# Shaping an antibody Fv against Cas2

The target is the bacterial CRISPR-associated endoribonuclease Cas2.

Target sequence: MARAKKTFCVVAYDIKEDRKRARVSKILEKYGIRVNFSVFECMFTDIQLLQVQEKIKKILDKRSDTVIYYPICVNCYTKIIYQPAHRQTSRTIEIV

Starting Fv, numbered sequentially along each chain: VH: EVTLKESGPALVKPTQTLTLTCTFSGFPFSTSDADIGWIRQPPGKALEWLANIDRDGEKYYNPSLKNRLTISKDTSKNQVVLTMTNMDPVDTATYYCARLDTVGNNVWGQGTMVTVSS VL: DIQMTQSPSSLSASVGDRVTITCLASEDIEDFLAWYQQKPGKAPKLLIYAASYLQSGVPSRFSGSGSGTDYTLTISSLQPEDFATYYCQQMYAYPWTFGGGTKVEIK

Here is the predicted structure of the unmutated complex.
């Protein structure tokens, strides 16, 4: 039985206010890991991505804040380069 | 405007193969995340999903019918074709093609009634 | 296969009534649930996607709620054009399955 697939998605944000940034980080932690100060590597179903975008939209200040979602296809996922060493999102990430 | 239209025979004899064509327009299927699929509805009964095909040609079939169904696409003609073998009177139904997406904007064709009888 | 148990199978209501229709999935479908309206001789029309998101062009009196296995369609104030059959569909796992339908009739 083929179930809903998860897609690897890089989420990068620039959020001015500390409280809003912490709230966004907490949402993203449910779906992935932080890989630097402003970037998460997440796994989402289509509906999870929709729901996350709607939650974050309510938090952002449209005039000063940005969030970018980079859904990554399987072929592109295998080509990701990490320096100095690879960072594994271990048991919480499925390649789809 | 997104449109889909089913075409094919209105009457099929038992054991024959049904071929239905969905002709669509108003969206770029080759770059869309939405699938094109087939759903049927016997008179007075519930809807039953049959098959989907995506832009990359990946196919999904209802396992209760999988040995009888073949779905294909011709993107140059904006067409998706369903073939169903060994038709039986219980397969009498309205057959719909639809643009199907888990995150909205689903559009259905008007449907085509297929009667299976001698 | 994921079974979708829709209830009631039919109901009678008056214009202005609040109507609720439920779908129970045999396993967690993670909000991969659509609601359709179908009038006699017509194709189904999408009302709600992703359990709770209103499709563009659908009146705001329609709403969807629920999570996990239990989902509800609500019509807050029934209008004459709302007398139809309603279906839920799960899109979580193939085969995509429908509920048995709920016919909403004039009381």
């Amino acid at each position: 039985m083929a179930r809903a697939k998860k897609t690897f998605c890089v989420v990068a944000y620039d959020i001015k206010e500390d409280r809003k940034r912490a709230r966004v980080s907490k949402i993203l932690e449910k779906y992935g890991i932080r890989v630097n100060f402003s970037v998460f590597e997440c796994m989402f179903t289509d509906i999870q991505l929709l729901q996350v975008q709607e939650k974050i939209k309510k938090i952002l200040d449209k005039r000063s804040d940005t969030v970018i979602y980079y859904p990554i296809c399987v072929n592109c996922y295998t080509k990701i380069i990490y320096q100095p060493a690879h960072r594994q999102t271990s048991r919480t990430i499925e390649i789809v | 405007e997104v449109t889909l239209k089913e075409s094919g025979p209105a009457l099929v004899k038992p054991t024959q193969t049904l071929t239905l064509t969905c002709t669509f327009s108003g969206f770029p299927f080759s770059t869309s995340d939405a699938d094109i699929g087939w759903i049927r509805q016997p008179p007075g009964k519930a809807l039953e999903w049959l098959a989907n095909i995506d832009r990359d040609g990946e196919k999904y079939y209802n396992p209760s019918l999988k040995n009888r169904l073949t779905i294909s696409k011709d993107t140059s003609k904006n067409q998706v074709v369903l073939t169903m073998t060994n038709m039986d009177p219980v397969d009498t139904a309205t057959y719909y093609c639809a643009r199907l997406d888990t995150v909205g904007n689903n559009v259905w064709g008007q449907g085509t009634m297929v009667t299976v009888s001698s | 296969d994921i079974q979708m148990t829709q209830s009631p199978s039919s109901l009678s209501a008056s214009v202005g009534d609040r109507v609720t229709i439920t779908c129970l999935a045999s396993e967690d479908i993670e909000d991969f649930l659509a609601w359709y309206q179908q009038k006699p001789g017509k194709a189904p029309k999408l009302l709600i996607y992703a359990a709770s998101y209103l499709q563009s062009g659908v009146p705001s009196r329609f709403s969807g709620s629920g999570s996990g296995t239990d989902y509800t369609l609500t019509i807050s104030s029934l209008q004459p054009e709302d007398f139809a059959t309603y279906y839920c569909q799960q899109m979580y796992a193939y085969p995509w399955t429908f509920g048995g339908g709920t016919k909403v009739e004039i009381k």

However believable they seem, all structures and binding effects described here are computed predictions, not measurements.

## CDR-L3 and the target's N-terminus

Step 1 changes L:Tyr94 to Ile (L: and H: mark the antibody's light and heavy chains, and target residues have no prefix). The tyrosine rests against Ala2, and their backbones share a hydrogen bond. The substitution is predicted to improve binding, so this variant becomes the template, the best design so far and the basis for the next step. Isoleucine keeps the backbone bond and takes over the contact with Met1 from L:Ala93. A smaller, β-branched side chain may fit better beside this stretch of target backbone.

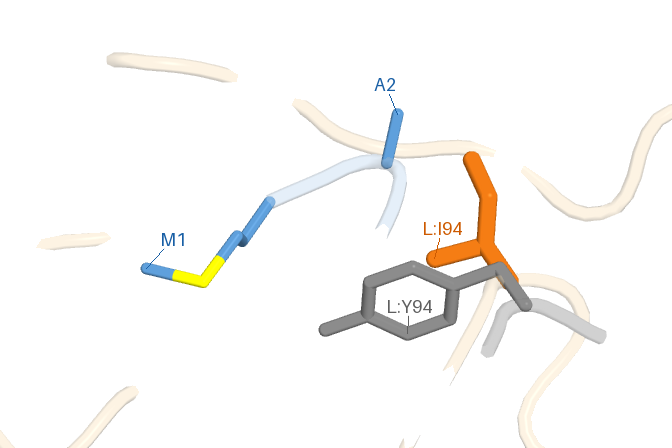
L:Tyr94 to Ile beside Met1 and Ala2, with the old side chain in gray, the new one in orange and target residues in blue. Dashes in these pictures mark polar contacts in a single prediction; a bond that most other predictions lack is treated as absent in the text.

Step 2 changes L:Ile94 to Asp, replacing the side chain that lies against Met1. By the model, the variant is far less likely to bind, and the template stays. No reliable pose emerges, but one possible cost is stripping water from a carboxylate next to the nonpolar side chains of Met1 and Ala2.

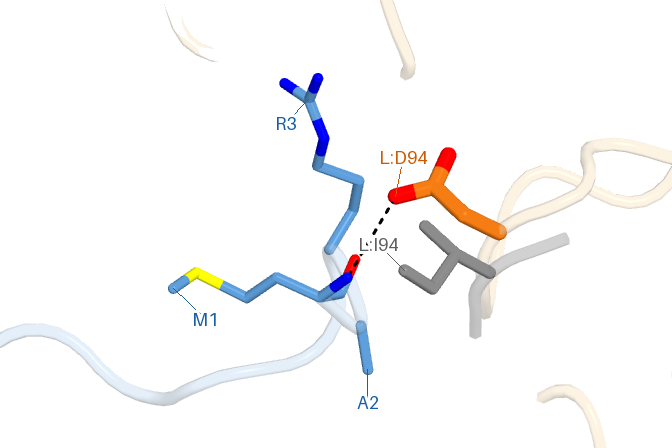
L:Ile94 to Asp, with Met1, Ala2 and Arg3.

## The aromatic residues around the site

Step 3 combines L:Asp31 to Glu, L:Phe32 to Ile and L:Tyr53 to Pro. In the template, the aspartate touches Ile47 and hydrogen-bonds to Gln51, the phenylalanine sits against Ala4, Thr45 and Ile47, and the tyrosine covers Leu50. Together the substitutions are predicted to impair binding severely, and they are dropped. The model cannot place this variant with confidence. Losing two rings could remove much of the packing, and proline may distort CDR-L2, but these effects cannot be separated.

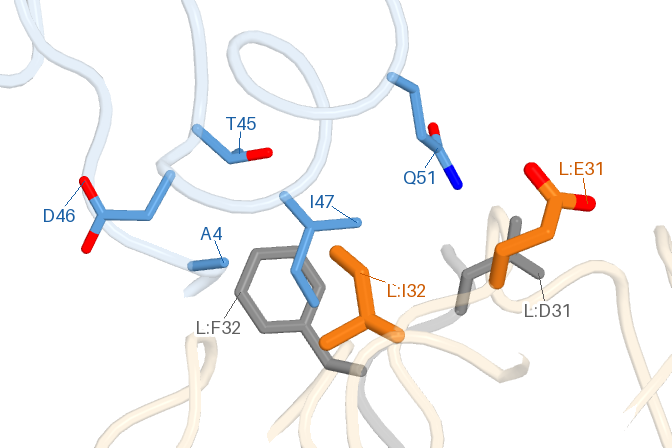
L:Phe32 to Ile and L:Asp31 to Glu, with Ala4, Thr45, Asp46, Ile47 and Gln51.

Step 4 takes H:Tyr60 to Leu, L:Tyr53 to Val and L:Ile94 to Phe. H:Tyr60 only grazes Ala2, L:Tyr53 lies on Leu50, and L:Ile94 meets Met1 and the Ala2 backbone. The model finds this combination much less likely to bind, so it is not kept. With no dependable structure, there are no contacts to show which substitution matters most.

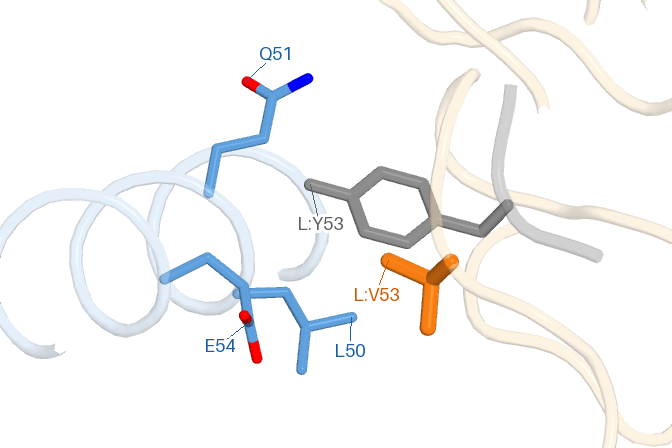
L:Tyr53 to Val, with Leu50, Gln51 and Glu54.

Step 5 changes H:Tyr60 to His, L:Tyr92 to Asn and L:Ile94 to Thr. All three face the target's N-terminus, where L:Tyr92 leans on Arg3 and Ala4 and makes a backbone hydrogen bond with Ala4. Predicted binding is again greatly impaired, and the template stands. The pose is uncertain. Removing the L:Tyr92 ring may leave the N-terminal segment poorly supported, though this step does not isolate that change.

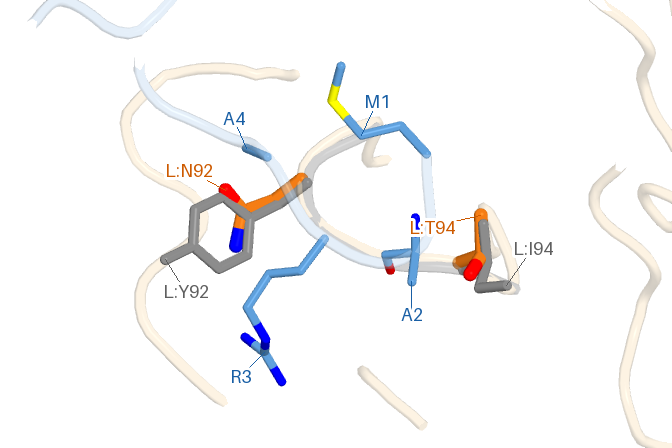
L:Tyr92 to Asn and L:Ile94 to Thr, laid onto the template's pose beside Met1 through Ala4.

## The target helix from Asp46 to Glu54

Step 6 pairs H:Val103 to Ile with L:Ile94 to Thr. The valine, in CDR-H3, touches Asp46, while L:Ile94 contacts Met1 and bonds to the Ala2 backbone. This pair is more likely to bind, by the model, and both substitutions enter the template. H:Ile103 now reaches Leu50 as well as Asp46. L:Thr94 gives up Met1 but keeps the backbone bond, and its hydroxyl adds a hydrogen bond to the Ala2 backbone. Either gain could explain the result, and threonine alone now seems an unlikely cause of the loss in step 5.

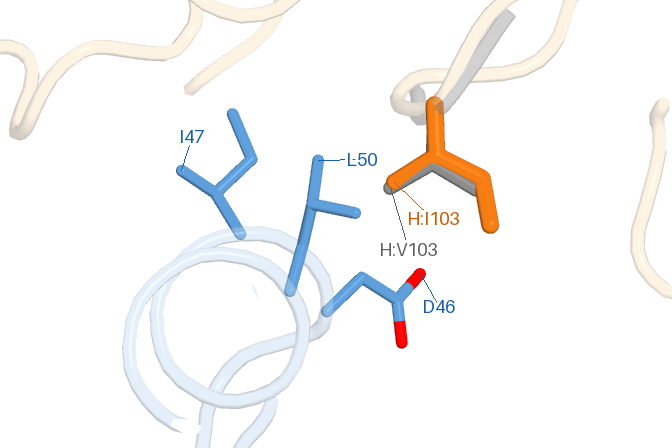
H:Val103 to Ile, with Asp46, Ile47 and Leu50.

Step 7 changes L:Phe32 to His, where the ring lies among Ala4, Thr45 and Ile47. The substitution is predicted to impair binding and is set aside. Histidine touches the same residues, but its surroundings shift. H:Thr102 trades a hydrogen bond to Asp46 for contact with Ile47, L:Tyr92 loses its packing against Ala4, and L:Glu30 gains a hydrogen bond to Gln48. H:Asp101 also comes close to Asp46, and repulsion between these carboxylates may account for the loss.

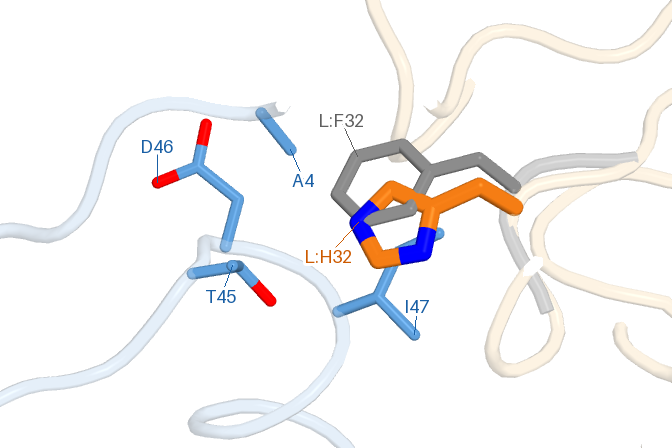
L:Phe32 to His, with Ala4, Thr45, Asp46 and Ile47.

Step 8 changes L:Tyr53 to Val, at a ring that spans Leu50 and Glu54. By the model, the variant is less likely to bind, so tyrosine stays. Valine only brushes Leu50 and is probably too short to cover successive turns of the helix.

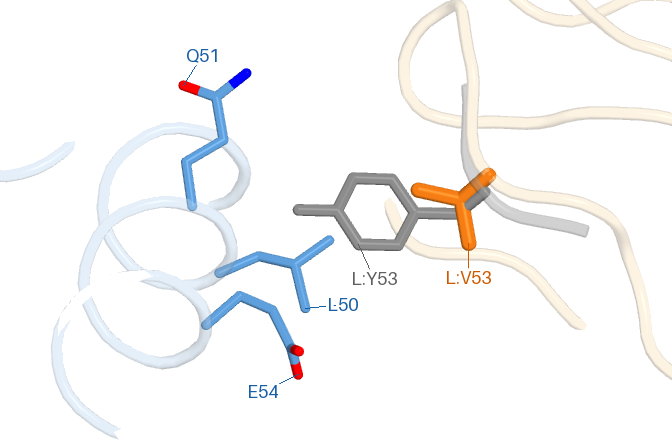
L:Tyr53 to Val, opposite Leu50, Gln51 and Glu54.

Step 9 combines H:Asp35 to Tyr, H:Asp101 to Ser and L:Phe32 to His. Neither aspartate has a consistent target contact, while the phenylalanine meets Ala4, Thr45 and Ile47. The set is predicted to improve binding and becomes the template. Histidine keeps the ring's contacts, H:Tyr35 just reaches Lys5, and H:Ser101 makes no lasting contact. H:Thr102 again exchanges its Asp46 bond for Ile47.

Since histidine alone is unfavorable, the heavy-chain substitutions make the difference. Removing negative charge probably relieves the repulsion seen in step 7, although the shares of the two cannot be separated. A residue can matter without steadily touching the target.

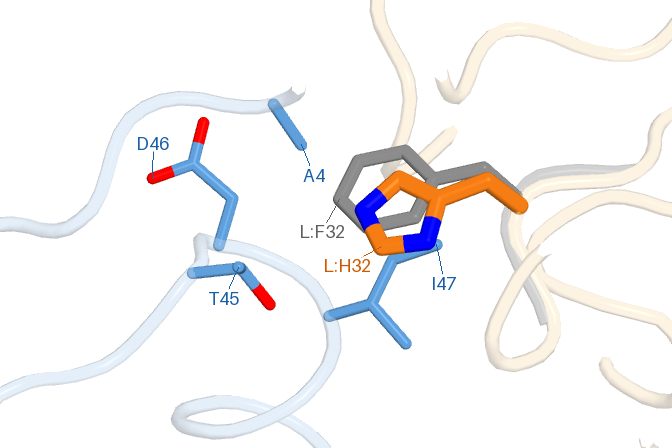
L:Phe32 to His, among Ala4, Thr45, Asp46 and Ile47.

## Across the helix and the N-terminal segment

Step 10 takes H:Ile103 to Val and L:Thr94 to Phe. The isoleucine now contacts Asp46, Ile47 and Leu50, and the threonine holds Ala2 through backbone and hydroxyl. The model rates the variant less likely to bind, and it is discarded. Valine falls short of Leu50, and phenylalanine retains only the backbone bond. H:Tyr60 also slips off Ala2. A new salt bridge from H:Glu58 to Lys5 apparently does not offset these losses.

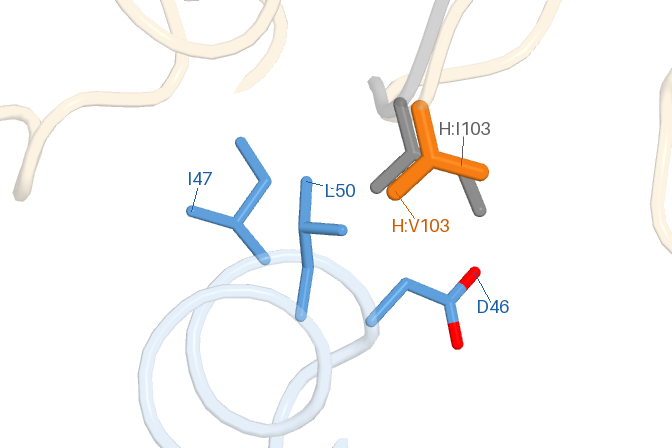
H:Ile103 to Val, with Asp46, Ile47 and Leu50.

Step 11 changes H:Tyr60 to Pro and L:Tyr53 to Gly. The first tyrosine touches Ala2 and hydrogen-bonds to Lys5, and the second lies along Leu50, Gln51 and Glu54. Binding is predicted to be impaired, so both tyrosines remain. Neither replacement keeps a stable contact, and H:Ile103 loses Leu50. Lost coverage of both regions is the likely cause, though proline and glycine also alter backbone flexibility.

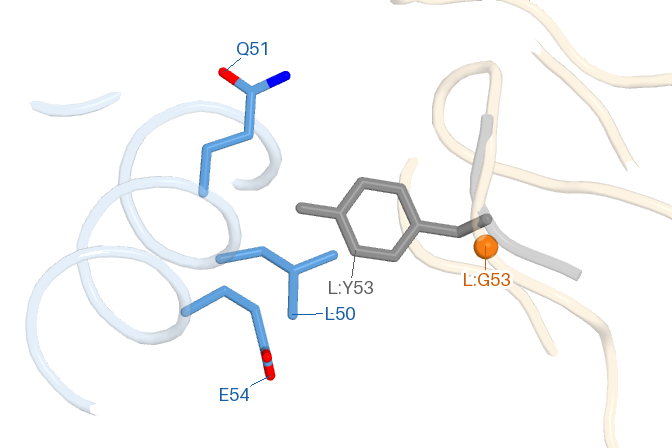
L:Tyr53 to Gly, with Leu50, Gln51 and Glu54.

Step 12 combines H:Ile103 to Leu, L:His32 to Met and L:Tyr92 to Gln. The isoleucine sits on Asp46, Ile47 and Leu50, the histidine on Ala4, Thr45 and Ile47, and the tyrosine on Ala4. This variant is far less likely to bind, by the model, and is dropped. Leucine misses Leu50, and glutamine keeps only the backbone bond to Ala4. Methionine preserves the histidine's contacts, and H:Thr102 regains its bond to Asp46. Beyond the lost packing, exchanging rigid rings for flexible chains may raise the cost of ordering the interface.

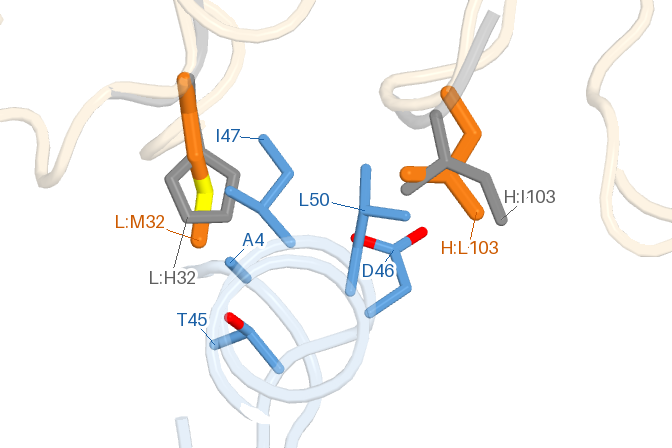
L:His32 to Met and H:Ile103 to Leu, with Ala4, Thr45, Asp46, Ile47 and Leu50.

Step 13 changes only L:Thr94 to Tyr, putting the starting residue where threonine bonds to Ala2. The reversion is predicted to impair binding and is not kept. The backbone bond survives, but the side-chain bond disappears and H:Tyr60 leaves Ala2, while L:Ile2 picks up Met1. This suggests that a hydroxyl helps here when held close to the backbone, and that tyrosine carries its own too far out.

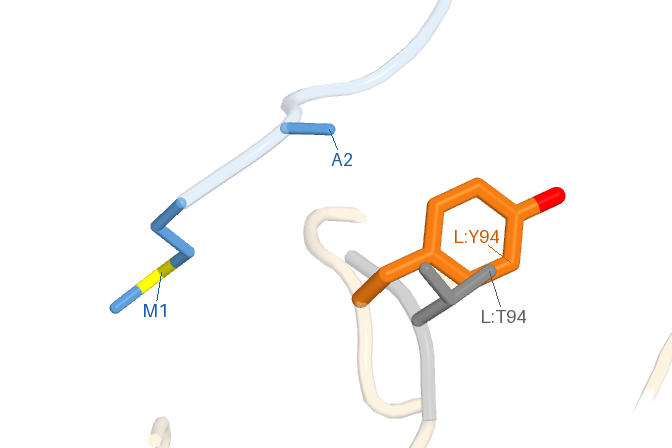
L:Thr94 to Tyr, with Met1 and Ala2.

Step 14 takes H:Ile103 to His, L:Asp31 to Tyr and L:His32 to Glu. The isoleucine and the template's histidine both contact Ile47 and its neighbors, and the aspartate hydrogen-bonds to Gln51. The model predicts sharply impaired binding, leaving the template as it is. It offers no trustworthy pose, but a new carboxylate near Asp46 and a more polar group against Ile47 and Leu50 are both plausible penalties.

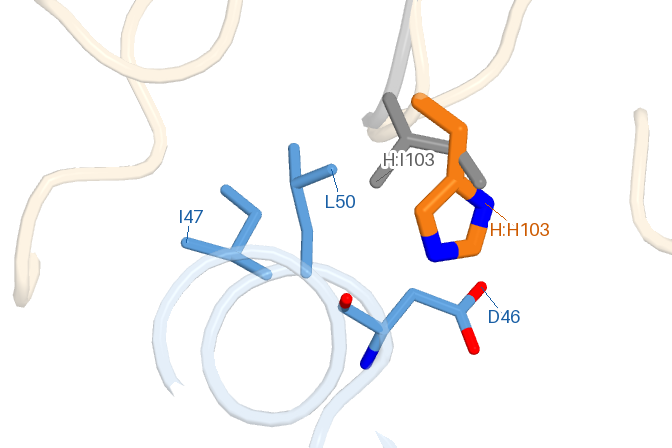
H:Ile103 to His, laid onto the template's pose beside Asp46, Ile47 and Leu50.

Step 15 changes L:His32 to Tyr, L:Tyr53 to Leu and L:Tyr92 to Met. L:His32 bridges Ala4, Thr45 and Ile47, L:Tyr53 covers Leu50, Gln51 and Glu54, and L:Tyr92 holds Ala4. By the model, the result is less likely to bind, and it is set aside. L:Tyr32 and H:Thr102 both gain hydrogen bonds to Asp46, and L:Met92 adds Arg3. However, L:Leu53 reaches only Leu50, and H:Thr102 and H:Ile103 both lose Ile47. Packing on the helix seems to be worth more than the added polar bonds.

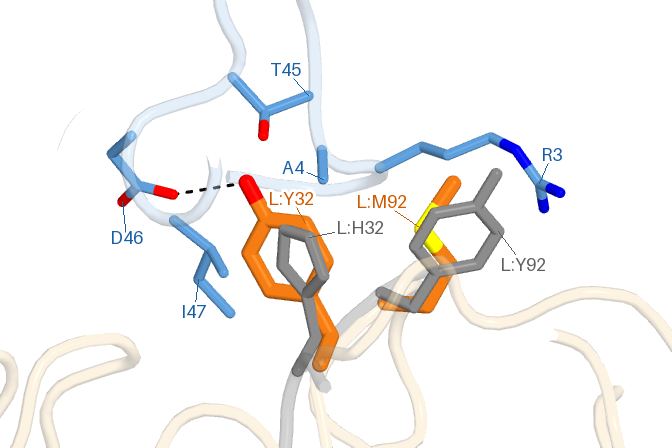
L:His32 to Tyr and L:Tyr92 to Met, with Arg3, Ala4, Thr45, Asp46 and Ile47.

Step 16 combines H:Pro28 to Ser, H:Arg55 to Lys and L:Thr94 to Tyr. Of these, only the threonine consistently engages the target, at Ala2. The set is predicted to impair binding and is not carried forward. Tyrosine lies against Ala2 but lacks the side-chain bond. L:Glu30 bonds to Gln48, while packing is lost between H:Tyr60 and Ala2, H:Ile103 and Leu50, and L:Tyr92 and Ala4. Given step 13, the tyrosine may be explanation enough.

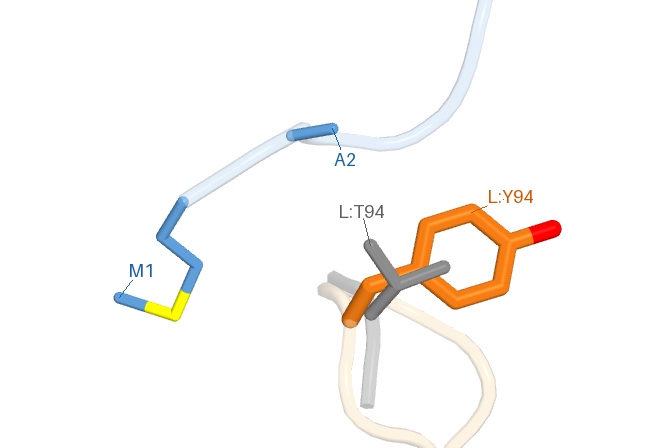
L:Thr94 to Tyr, next to Met1 and Ala2.

## CDR-H3 and CDR-L2 around Ile47 and Leu50

Step 17 pairs H:Ile103 to Lys with L:Ala50 to Val. Both old residues touch Ile47, and the isoleucine also meets Asp46 and Leu50. The variant is much less likely to bind, by the model, and is discarded. Lysine makes only glancing contact with Asp46 and forms no salt bridge, while valine touches Ile47 and Gln51. Lost hydrophobic packing is the probable cost, though crowding by valine cannot be excluded.

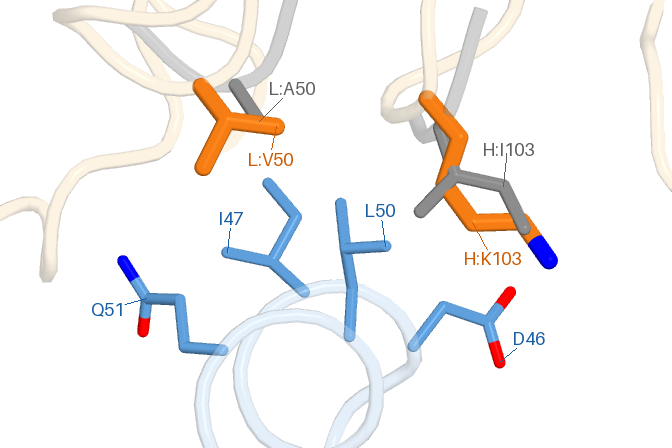
H:Ile103 to Lys and L:Ala50 to Val, with Asp46, Ile47, Leu50 and Gln51.

Step 18 changes H:Thr102 to Val and L:Tyr53 to Leu. The threonine rests on Ile47, and the tyrosine on Leu50, Gln51 and Glu54. Predicted binding is strongly impaired, and neither substitution is kept. Valine still touches Ile47, but H:Ile103 no longer does, and leucine covers only Leu50. Reduced helix coverage probably contributes, although the contacts do not fully explain so large a drop.

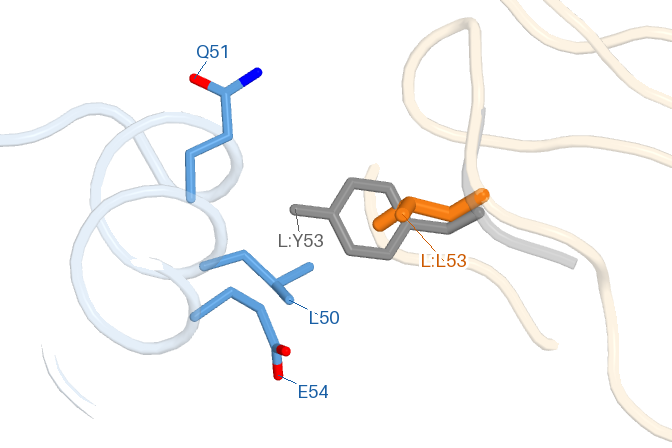
L:Tyr53 to Leu, with Leu50, Gln51 and Glu54.

## The whole interface

The best design is the template from step 9, carrying H:Asp35 to Tyr, H:Asp101 to Ser, H:Val103 to Ile, L:Phe32 to His and L:Tyr94 to Thr. By the model, it is far more likely to bind than the starting Fv, and its interface is predicted with moderate confidence.

Final Fv: VH: EVTLKESGPALVKPTQTLTLTCTFSGFPFSTSDAYIGWIRQPPGKALEWLANIDRDGEKYYNPSLKNRLTISKDTSKNQVVLTMTNMDPVDTATYYCARLSTIGNNVWGQGTMVTVSS VL: DIQMTQSPSSLSASVGDRVTITCLASEDIEDHLAWYQQKPGKAPKLLIYAASYLQSGVPSRFSGSGSGTDYTLTISSLQPEDFATYYCQQMYATPWTFGGGTKVEIK

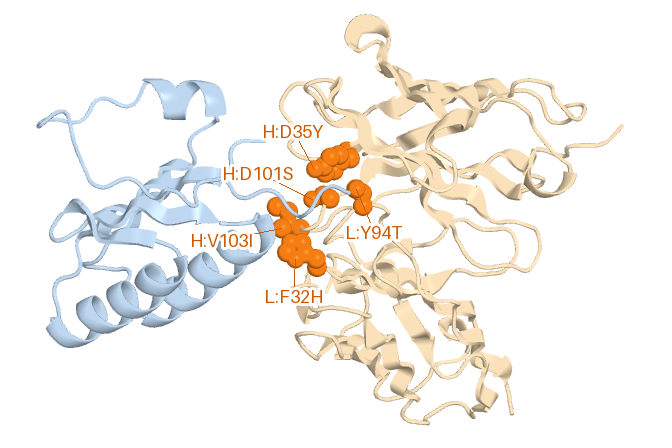
The final complex, with Cas2 in pale blue, the Fv in pale orange and the side chains that differ from the start as orange spheres.

The predictions favor a binder that holds both the N-terminal segment and the helix of Cas2. At the N-terminus, CDR-L3 makes backbone hydrogen bonds with Ala2 and Ala4, supported by a small hydroxyl-bearing side chain at L:94 and probably by the tyrosine at L:92, which is only replaced in combinations. L:Glu27 and H:Asp54 form salt bridges with Arg3 and Lys5, though no step tests them.

On the helix, the predictions favor isoleucine at H:103 to reach Ile47 and Leu50, and a broad tyrosine ring at L:53. Between the two regions, a compact ring suits L:32, with histidine favored only alongside the replacement of H:Asp35 and H:Asp101. The predictions argue against aspartate or a large aromatic at L:94 and against shrinking L:53. Less directly, they also argue against acidic groups near Asp46, and against giving up packing on Ile47 and Leu50 for polar or charged side chains.